# Reshaping a minibinder for a Planctomycetaceae protein

The target was a putative restriction endonuclease domain-containing protein from Planctomycetaceae, possibly a single domain of it. Its binding site comprised the face of a helix, neighboring strands and loops rich in aspartate.

Target sequence: MIQQAMTAEEFSLKRSDLPDAGQWAELVRGVPVTLQPPDLEHGTIVLNLSKAFSAYVHTEMNGYPCFDLGLKLESSPDTILYPAISYFTEGERFSEMDNDYTDSTPTVVVDLATTGDRRAGISERISLYLKTGVQSVWIADPNARTIHILRKTNHSAIRLDENDILNGAPDLQGFRIKVAQIFADPDWA

Starting minibinder, 64 residues: MSYADYTRREYRVGMMVLHNFLVDIEKKGKSVAEITEEDVEEAKKSLNPERQELLVKRLALLKQ

A model of the two together, with the target as the first chain:
């Protein structure tokens, strides 16, 4: 059976009619796909990276992160993916704050291999990000406690473990965080 | 409280609000451990009630 492709506009208007009010839905070639909600490890990684990005923004004054912002990556049929973090080095800070999705391309995307459905789809997601112009994709895997960096110009991923430093150069010049800190339990715990 | 308890918009807006707050804390030369109730109350002055609530919820995740 051939299904009618849902447009980005229809997806935005009809989101509340989807399972769980479309809270964790994405649009893949015109078809809504519901993902499992983020788990605690997902939130921990995002929080730790948010702290690192806040220090980077203050020090380098270069760009801004967006969290769970939709990226419209394909048209006719439309695809909107929601990576955990999108980092923009151009554009007005906060122009994307209240938008559900954007046509703008971030410089770096961070995505998390936390739930089985997110893990299973990760290769296709990476391909779409890089195809649309994202310069670097960072994949965090809390099970392995690793970061993989994939850049459009590289044929193989760079794998970082807990003892390594995630270096954002050249795309985020000056950004550095020890991988162990990305997966660390919060200090107050 | 888990992230599954949030709408997507609340999650996104809450993380942006938290990030902006942490940038302000960094400007004061403070670590996360040095954040005071006064810092939070000052930040609230520039936030509408919804964003105030989201900031508090996110900070509670930091502090248990």
């Amino acid at each position: 059976m051939i299904q009618q492709a849902m447009t980005a506009e229809e997806f935005s208007l009809k989101r509340s009619d989807l399972p769980d009010a479309g809270q964790w839905a994405e649009l893949v070639r015109g078809v809504p796909v519901t993902l499992q909600p983020p788990d605690l490890e997902h939130g921990t990684i995002v929080l730790n990276l948010s702290k690192a990005f806040s220090a980077y923004v203050h020090t380098e004054m270069n760009g801004y992160p967006c969290f769970d912002l939709g990226l419209k990556l394909e048209s006719s049929p439309d695809t909107i993916l929601y990576p955990a973090i999108s980092y923009f080095t151009e554009g007005e800070r906060f122009s994307e704050m209240d938008n559900d999705y954007t046509d703008s391309t971030p410089t770096v995307v961070v995505d998390l291999a936390t739930t089985g459905d997110r893990r299973a789809g990760i290769s296709e997601r990476i391909s779409l990000y890089l195809k649309t112009g994202v310069q670097s994709v960072w994949i965090a895997d809390p099970n392995a406690r690793t970061i993989h960096i994939l850049r459009k110009t590289n044929h193989s991923a760079i794998r970082l473990d807990e003892n390594d430093i995630l270096n954002g150069a050249p795309d985020l010049q000056g950004f550095r965080i020890k991988v162990a800190q990305i997966f660390a339990d919060p200090d107050w715990a | 409280m888990s992230y599954a308890d949030y709408t997507r918009r609340e999650y996104r807006v809450g993380m942006m609000v938290l990030h902006n707050f942490l940038v302000d804390i960094e400007k004061k030369g403070k670590s996360v451990a040095e954040i005071t109730e006064e810092d939070v109350e000052e930040a609230k002055k520039s936030l509408n009630p919804e964003r105030q609530e989201l900031l508090v919820k996110r900070l509670a995740l930091l502090k248990q």

The binder's first helix lay across this site, with its early turns near target Asp68 and Asp100 and its later turns against the target helix bearing Ser54 and His58. Its third helix reached target Leu47. Each round made replacements in the working design, the best binder up to that point, and was judged against it. All structures and binding effects described here came from computation, not from measurement.

## Round 1: Arg12Leu + Lys63Leu

Arg12Leu + Lys63Leu was predicted to bind more weakly than the starting design and was set aside. Binder Arg12, in the first helix, had lain against target Phe67 and Asp68 and formed a salt bridge with Asp100, whereas binder Lys63 only grazed target Trp188. The variant could not be placed reliably. Loss of the salt bridge was a plausible cause, although the replacements were not separated.

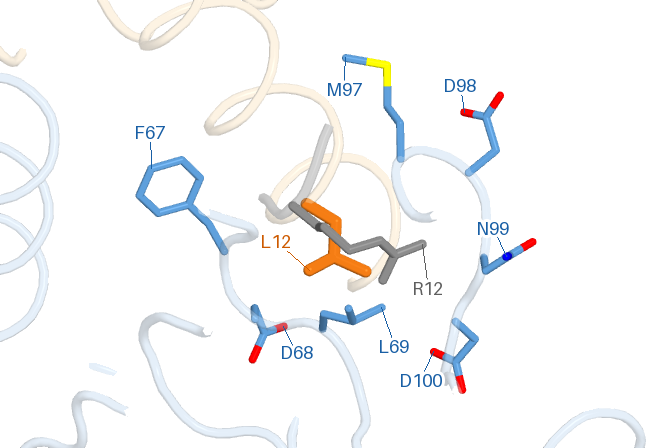
Arg12Leu overlaid on the earlier pose near target Phe67, Asp68 and Asp100, with the old side chain gray, the new one orange and target residues blue. Dashes in these pictures mark polar contacts in a single prediction; the text follows the consensus of the predictions, so the two can differ.

## Round 2: Tyr11Arg

With Tyr11Arg, predicted binding was far stronger, and the variant became the working design. The tyrosine, in the first helix, had rested against target Trp24 and Asp68. Arginine kept that packing while adding a salt bridge to Asp68 and a hydrogen bond to the backbone of target Gln23. Nearby, binder Arg8 released Trp24 and Asp68, and binder Tyr3 gained contacts with target His42, Val46 and Asp68. Arginine probably suited the spot because its long stem could lie against an aromatic ring while its charged tip met a carboxylate.

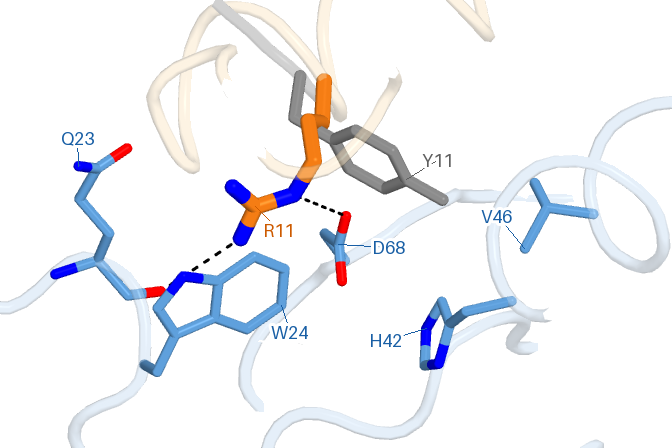
Tyr11Arg beside target Gln23, Trp24 and Asp68.

## Round 3: Arg8Tyr + Met16Ile

Arg8Tyr + Met16Ile came out far behind in the prediction and was dropped. Binder Arg8 had hydrogen-bonded to the target backbone at Gln23 and Ala25, and binder Met16 had nestled against target Phe67, Phe94 and Met97. No dependable arrangement emerged for the variant. Tyrosine lacks arginine's array of hydrogen-bond donors, and isoleucine is stiffer than methionine, so either change could have been responsible.

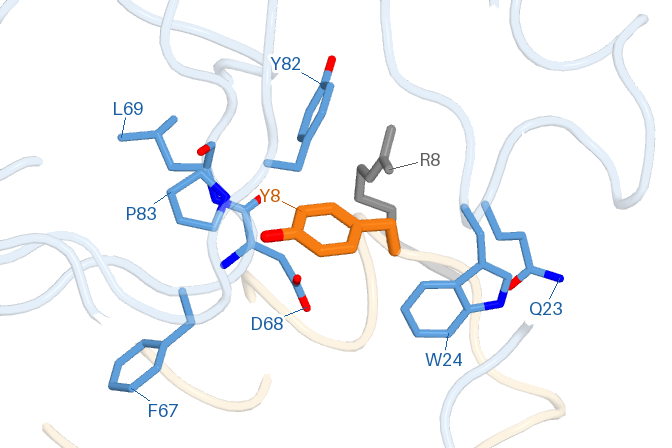
Arg8Tyr overlaid on the earlier pose, with target Gln23, Trp24 and Tyr82.

## Round 4: Tyr3Ser

Tyr3Ser was expected to hurt binding and was not kept. From the binder's opening loop, Tyr3 had reached target His42, Gly43 and Val46 and hydrogen-bonded to Asp68. Serine merely brushed target Trp24, Pro38 and Asp39, suggesting that it was too short to reach the target helix. Binder Ala4 also left target Pro38, and binder Leu62 moved from target Leu47 and Lys51 to Trp188.

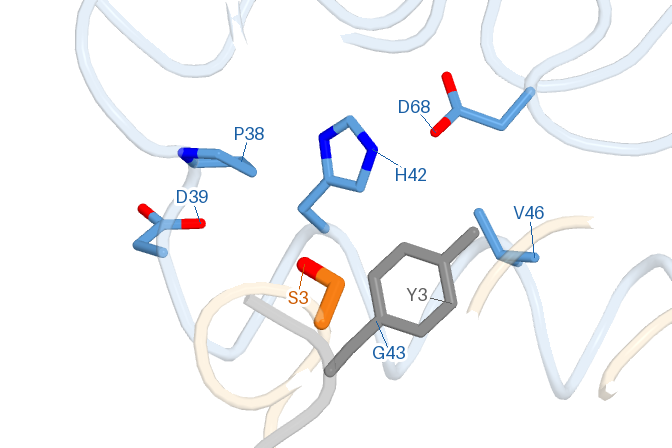
Tyr3Ser near target His42, Gly43, Val46 and Asp68.

## Round 5: Arg12Glu + Met15Ala

The Arg12Glu + Met15Ala variant was much less likely to bind, by the model, and the working design stood. Binder Arg12 had paired with target Asp100 and bonded to the backbone of Met97 and Asn99, while binder Met15 covered target Val46, Leu47 and Phe67. The new binding position was uncertain. Glutamate would bring negative charge to an acidic loop and alanine would uncover a hydrophobic patch, and either might explain the decline.

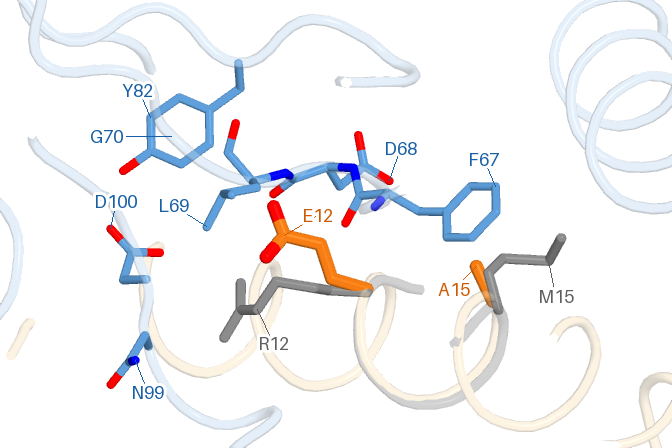
Arg12Glu + Met15Ala overlaid on the earlier pose, with target Phe67, Asp68, Asn99 and Asp100.

## Round 6: Arg8Ser + His19Leu

Predicted binding was far weaker with Arg8Ser + His19Leu, which was discarded. Binder His19, midway along the first helix, had hydrogen-bonded to target Ser54 and touched Val57, Pro65 and Phe67. A leucine side chain cannot form such a bond, and serine was probably too short to reach the target backbone as Arg8 had. Without a trustworthy structure for the variant, both explanations remained tentative.

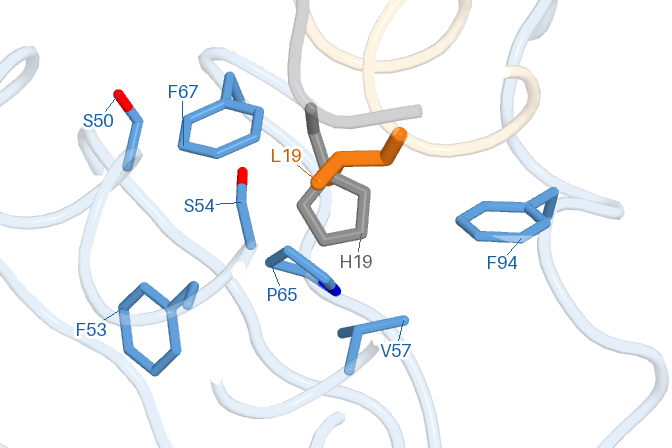
His19Leu among target Ser54, Val57, Pro65 and Phe67.

## Round 7: Arg8Glu

Arg8Glu was predicted to bind much more weakly and was not adopted. Binder Arg8 sat close to target Arg15, so reversing its charge might have relieved a repulsion, yet the model found no convincing placement. Arginine's hydrogen bonds to the target backbone and its packing against target Gln23 and Tyr82 apparently mattered more than the nearby like charge.

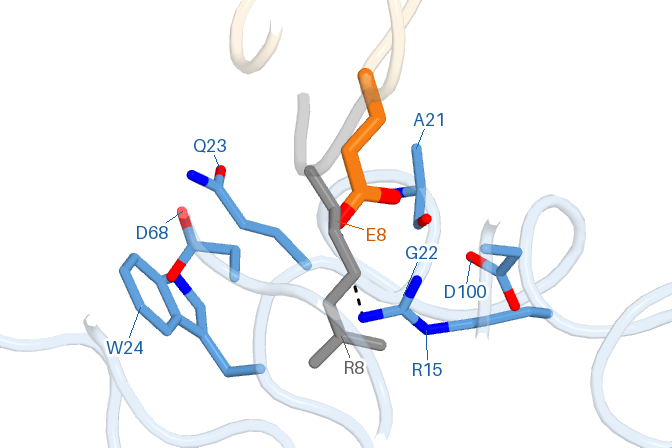
Arg8Glu with target Arg15, Gln23, Trp24 and Asp68.

## Round 8: Tyr3Glu + Glu26Tyr

Tyr3Glu + Glu26Tyr came out far ahead in the prediction and became the working design. Late in the binder's first helix, Tyr26 retained glutamate's contacts with target Ala55 and His58, reached Ser54 and added a backbone hydrogen bond to His58. Binder Glu3 still touched target Gly43, but lost His42 and Val46 and put a like charge beside Asp68. The contacts pointed to the broad ring at position 26 as the benefit, though this round alone could not establish that.

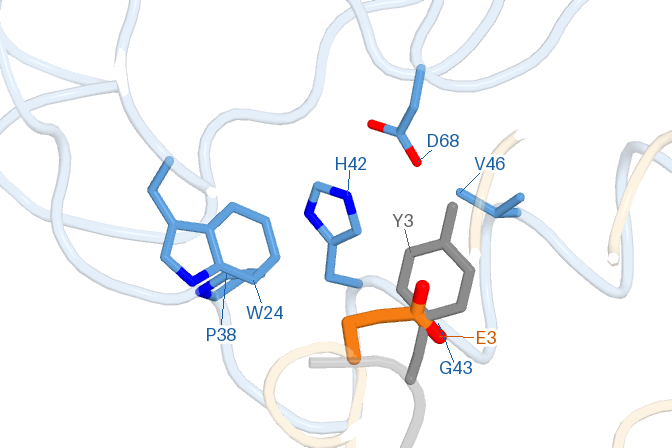
Tyr3Glu near target His42, Gly43, Val46 and Asp68.

## Round 9: Glu3Tyr

Glu3Tyr left predicted binding about the same, so the working design kept Glu3. Tyrosine recovered its packing against target His42 and Val46 and its hydrogen bond to Asp68, and the contacts did not explain why this brought no gain. The comparison was useful nonetheless: this variant differed from the round 2 design only by Glu26Tyr, which therefore appeared to account for the advance in round 8.

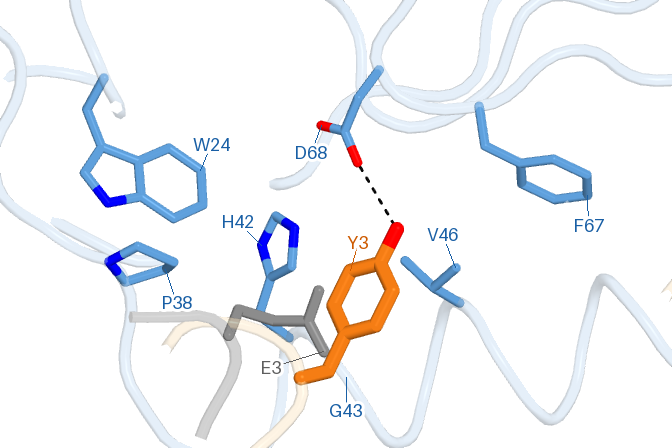
Glu3Tyr beside target His42, Gly43, Val46 and Asp68.

## Round 10: Arg58Phe

Arg58Phe was expected neither to help nor to hurt, and the working design was unchanged. Arg58, in the binder's third helix, had only skimmed target Leu47, and phenylalanine made no lasting contact with the target. Although binder Arg8 lost its packing against target Gln23, the result fitted a position at the margin of the interface.

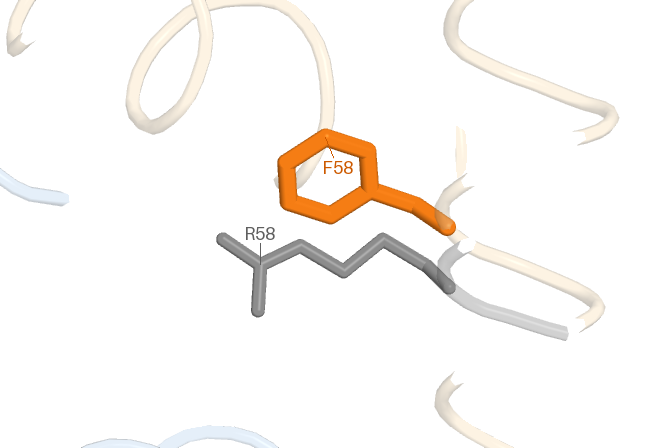
Arg58Phe, with no target residue near enough to be drawn.

## Round 11: Leu59Phe + Leu61His

By the model, Leu59Phe + Leu61His was far less likely to bind, and it was set aside. In the binder's third helix, Leu61 had leaned on target Leu47, while Leu59 scarcely met target Trp188. The variant had no well-defined bound position. Polar histidine may have been a poor partner for Leu47, or the bulkier phenylalanine may have disturbed the binder's own packing.

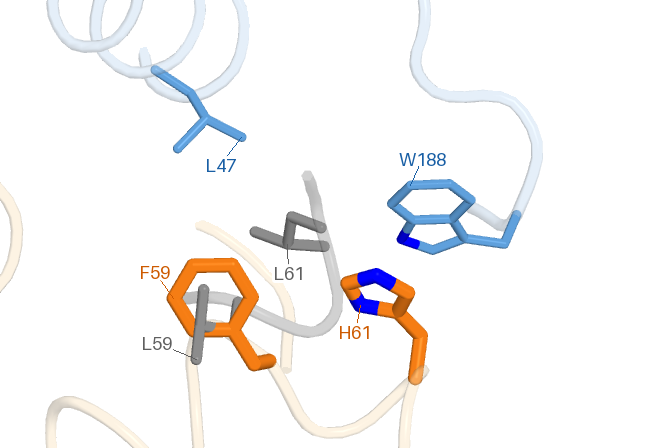
Leu59Phe + Leu61His overlaid on the earlier pose, with target Leu47 and Trp188.

## Round 12: Arg11Ser + Leu62Trp

Arg11Ser + Leu62Trp was expected to hurt greatly and was not carried forward. Binder Ser11 hydrogen-bonded to target Asp68, but lacked arginine's salt bridge and its contacts with target Gln23 and Trp24. Binder Trp62 kept target Lys51 while trading Leu47 for Ser50 and Ser54, and the whole binder shifted. The missing charge, the oversized ring or both could have displaced it.

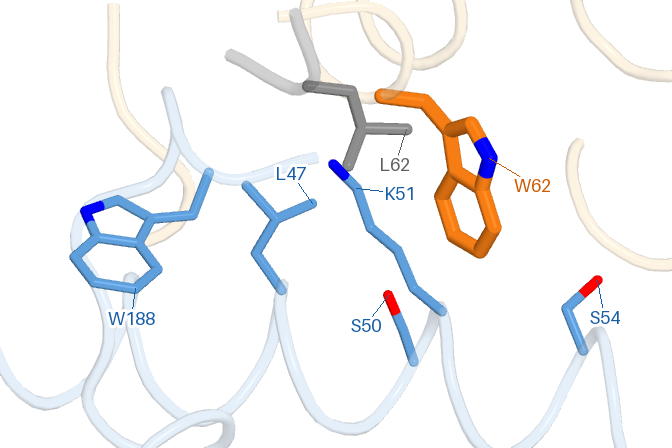
Leu62Trp with target Leu47, Ser50, Lys51 and Ser54.

## Round 13: Met15Val + Leu61Val

Met15Val + Leu61Val fell far behind in the prediction and was dropped. Binder Val15 still touched target Val46 and Phe67 but no longer reached Leu47, which binder Val61 continued to contact. These changes seemed small for so large an effect. Valine is shorter and less favorable in helices than either original residue, so looser packing and less stable helices may have contributed.

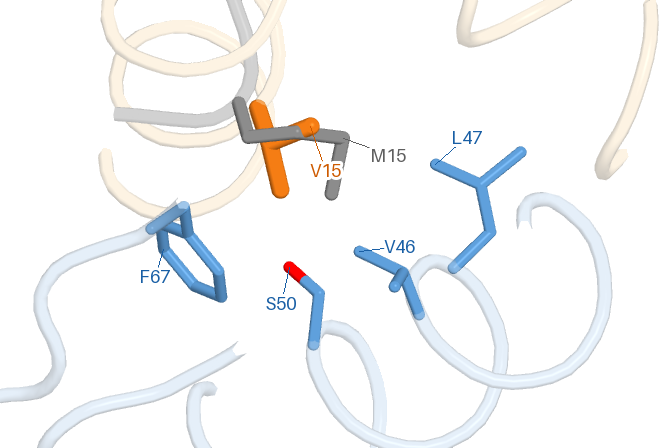
Met15Val facing target Val46, Leu47 and Phe67.

## Round 14: His19Tyr

His19Tyr made predicted binding much weaker, and histidine was retained. The larger ring added packing against target Phe53 and Phe67 but gave up histidine's hydrogen bonds to target Ser54 and Arg93. Binder Val23 also lost target Val57, and binder Leu62 lost target Lys51. The position seemed to favor a compact hydrogen-bonding ring that let neighboring residues stay seated.

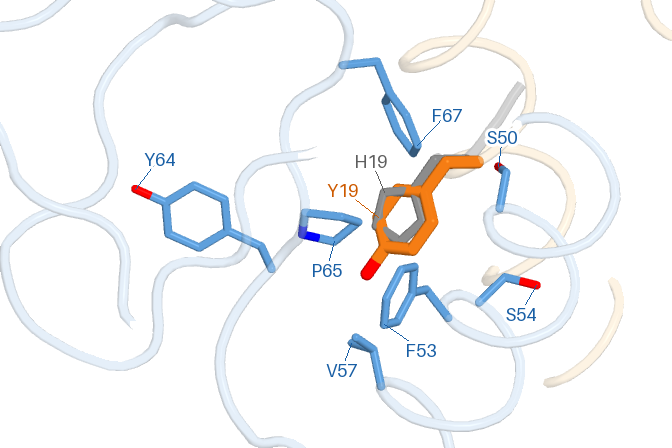
His19Tyr among target Phe53, Ser54, Val57, Pro65 and Phe67.

## Round 15: Glu3Tyr + Arg58Phe

Glu3Tyr + Arg58Phe was predicted to bind more tightly and became the working design. Binder Tyr3 exchanged the like-charge approach to target Asp68 for a hydrogen bond and regained His42 and Val46, while binder Phe58 had no persistent target contact. Binder Ala4 returned to target Pro38, although binder Met15 lost Val46. Neither replacement had helped alone, and the contacts did not explain why they helped together.

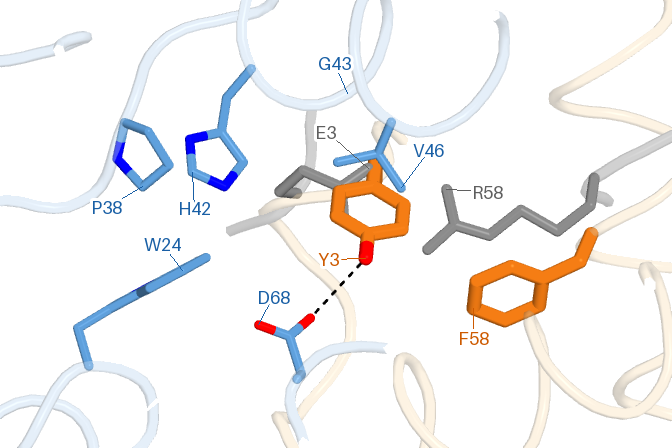
Glu3Tyr + Arg58Phe, with target Pro38, His42, Gly43, Val46 and Asp68.

## Round 16: Thr7Ser + Asn20Glu

Thr7Ser + Asn20Glu came out about level in the prediction and was not taken up. At binder loop position 7, serine grazed target Gln23 just as threonine had. In the first helix, binder Glu20 swapped asparagine's faint contact with target Arg93 for packing against Phe94. Both positions appeared peripheral enough to tolerate these polar exchanges.

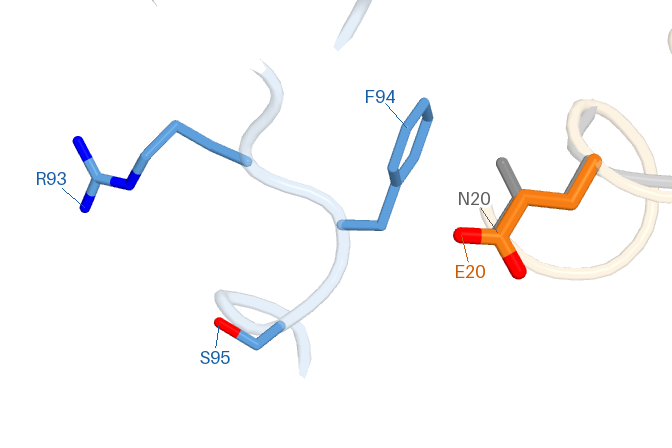
Asn20Glu beside target Arg93, Phe94 and Ser95.

## Round 17: Leu18Asp + Val32Leu

With Leu18Asp + Val32Leu, predicted binding was far weaker, and the working design stood. Binder position 18 went from brushing target Leu47 to brushing Ser54, and binder loop position 32 lost its faint contact with target Lys51. Binder Leu22 and Lys27 also came away from target Lys51 and His58, respectively. Such marginal residues may have acted indirectly, perhaps because a charge at position 18 unsettled the binder's hydrophobic interior.

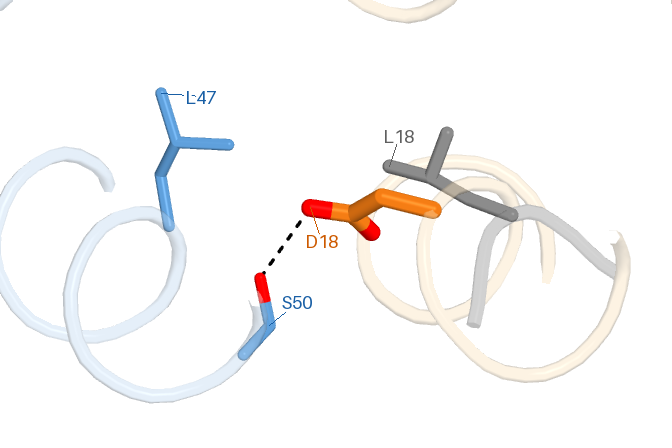
Leu18Asp near target Leu47 and Ser50.

## Round 18: Arg8Pro

Arg8Pro was much less likely to bind, by the model, and was discarded. Proline made no stable target contact, forfeiting arginine's hold on target Gln23, Ala25 and Tyr82, and the binder settled in a different orientation. As with glutamate, loss of the long hydrogen-bond donor was a likely cause, and proline may also have constrained the start of the helix.

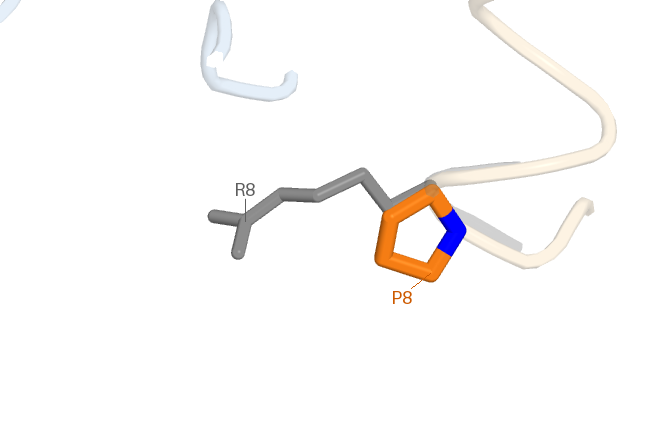
Arg8Pro with the old binder overlaid on the new pose and no target residue near enough to be drawn.

## The final design and what the target favors

The best design was that of round 15. It differed from the start by Tyr11Arg + Glu26Tyr + Arg58Phe, was predicted to bind far more tightly, and had a confidently modelled interface.

Final sequence: MSYADYTRRERRVGMMVLHNFLVDIYKKGKSVAEITEEDVEEAKKSLNPERQELLVKFLALLKQ

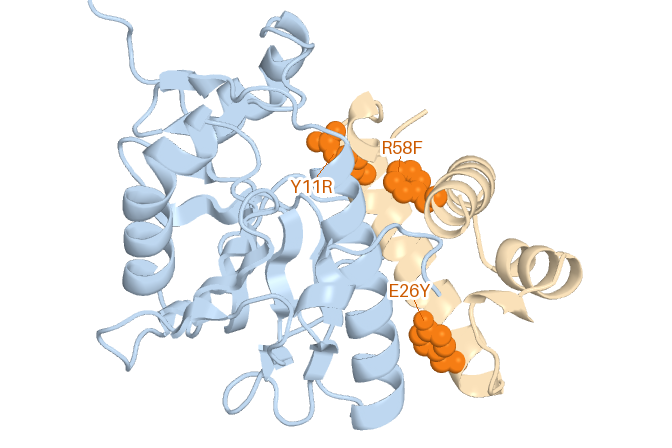
The final complex, with the target pale blue, the binder pale orange and side chains that differ from the start as orange spheres.

The predictions favored arginines early in the binder's first helix: Arg8 for the target backbone at Gln23 and Ala25, Arg11 for target Trp24 and Asp68, and Arg12 for target Asp100. Farther along, they favored a compact hydrogen-bonding histidine at binder position 19, beside target Ser54, and a tyrosine at 26, against target Ala55 and His58. Long hydrophobic side chains at binder positions 15, 61 and 62 appeared to suit the patch around target Leu47, although these positions, like 12, were changed only in pairs. At binder position 3, tyrosine and glutamate both reached target Gly43, with tyrosine ahead only alongside binder Phe58.

The predictions argued against replacing binder Arg8, shortening position 3 to serine or enlarging His19 to tyrosine. Less directly, they also discouraged facing the target's aspartate-rich loop with an acid at position 12, and putting shorter, polar or much bulkier side chains in place of the binder's methionine and leucines around target Leu47.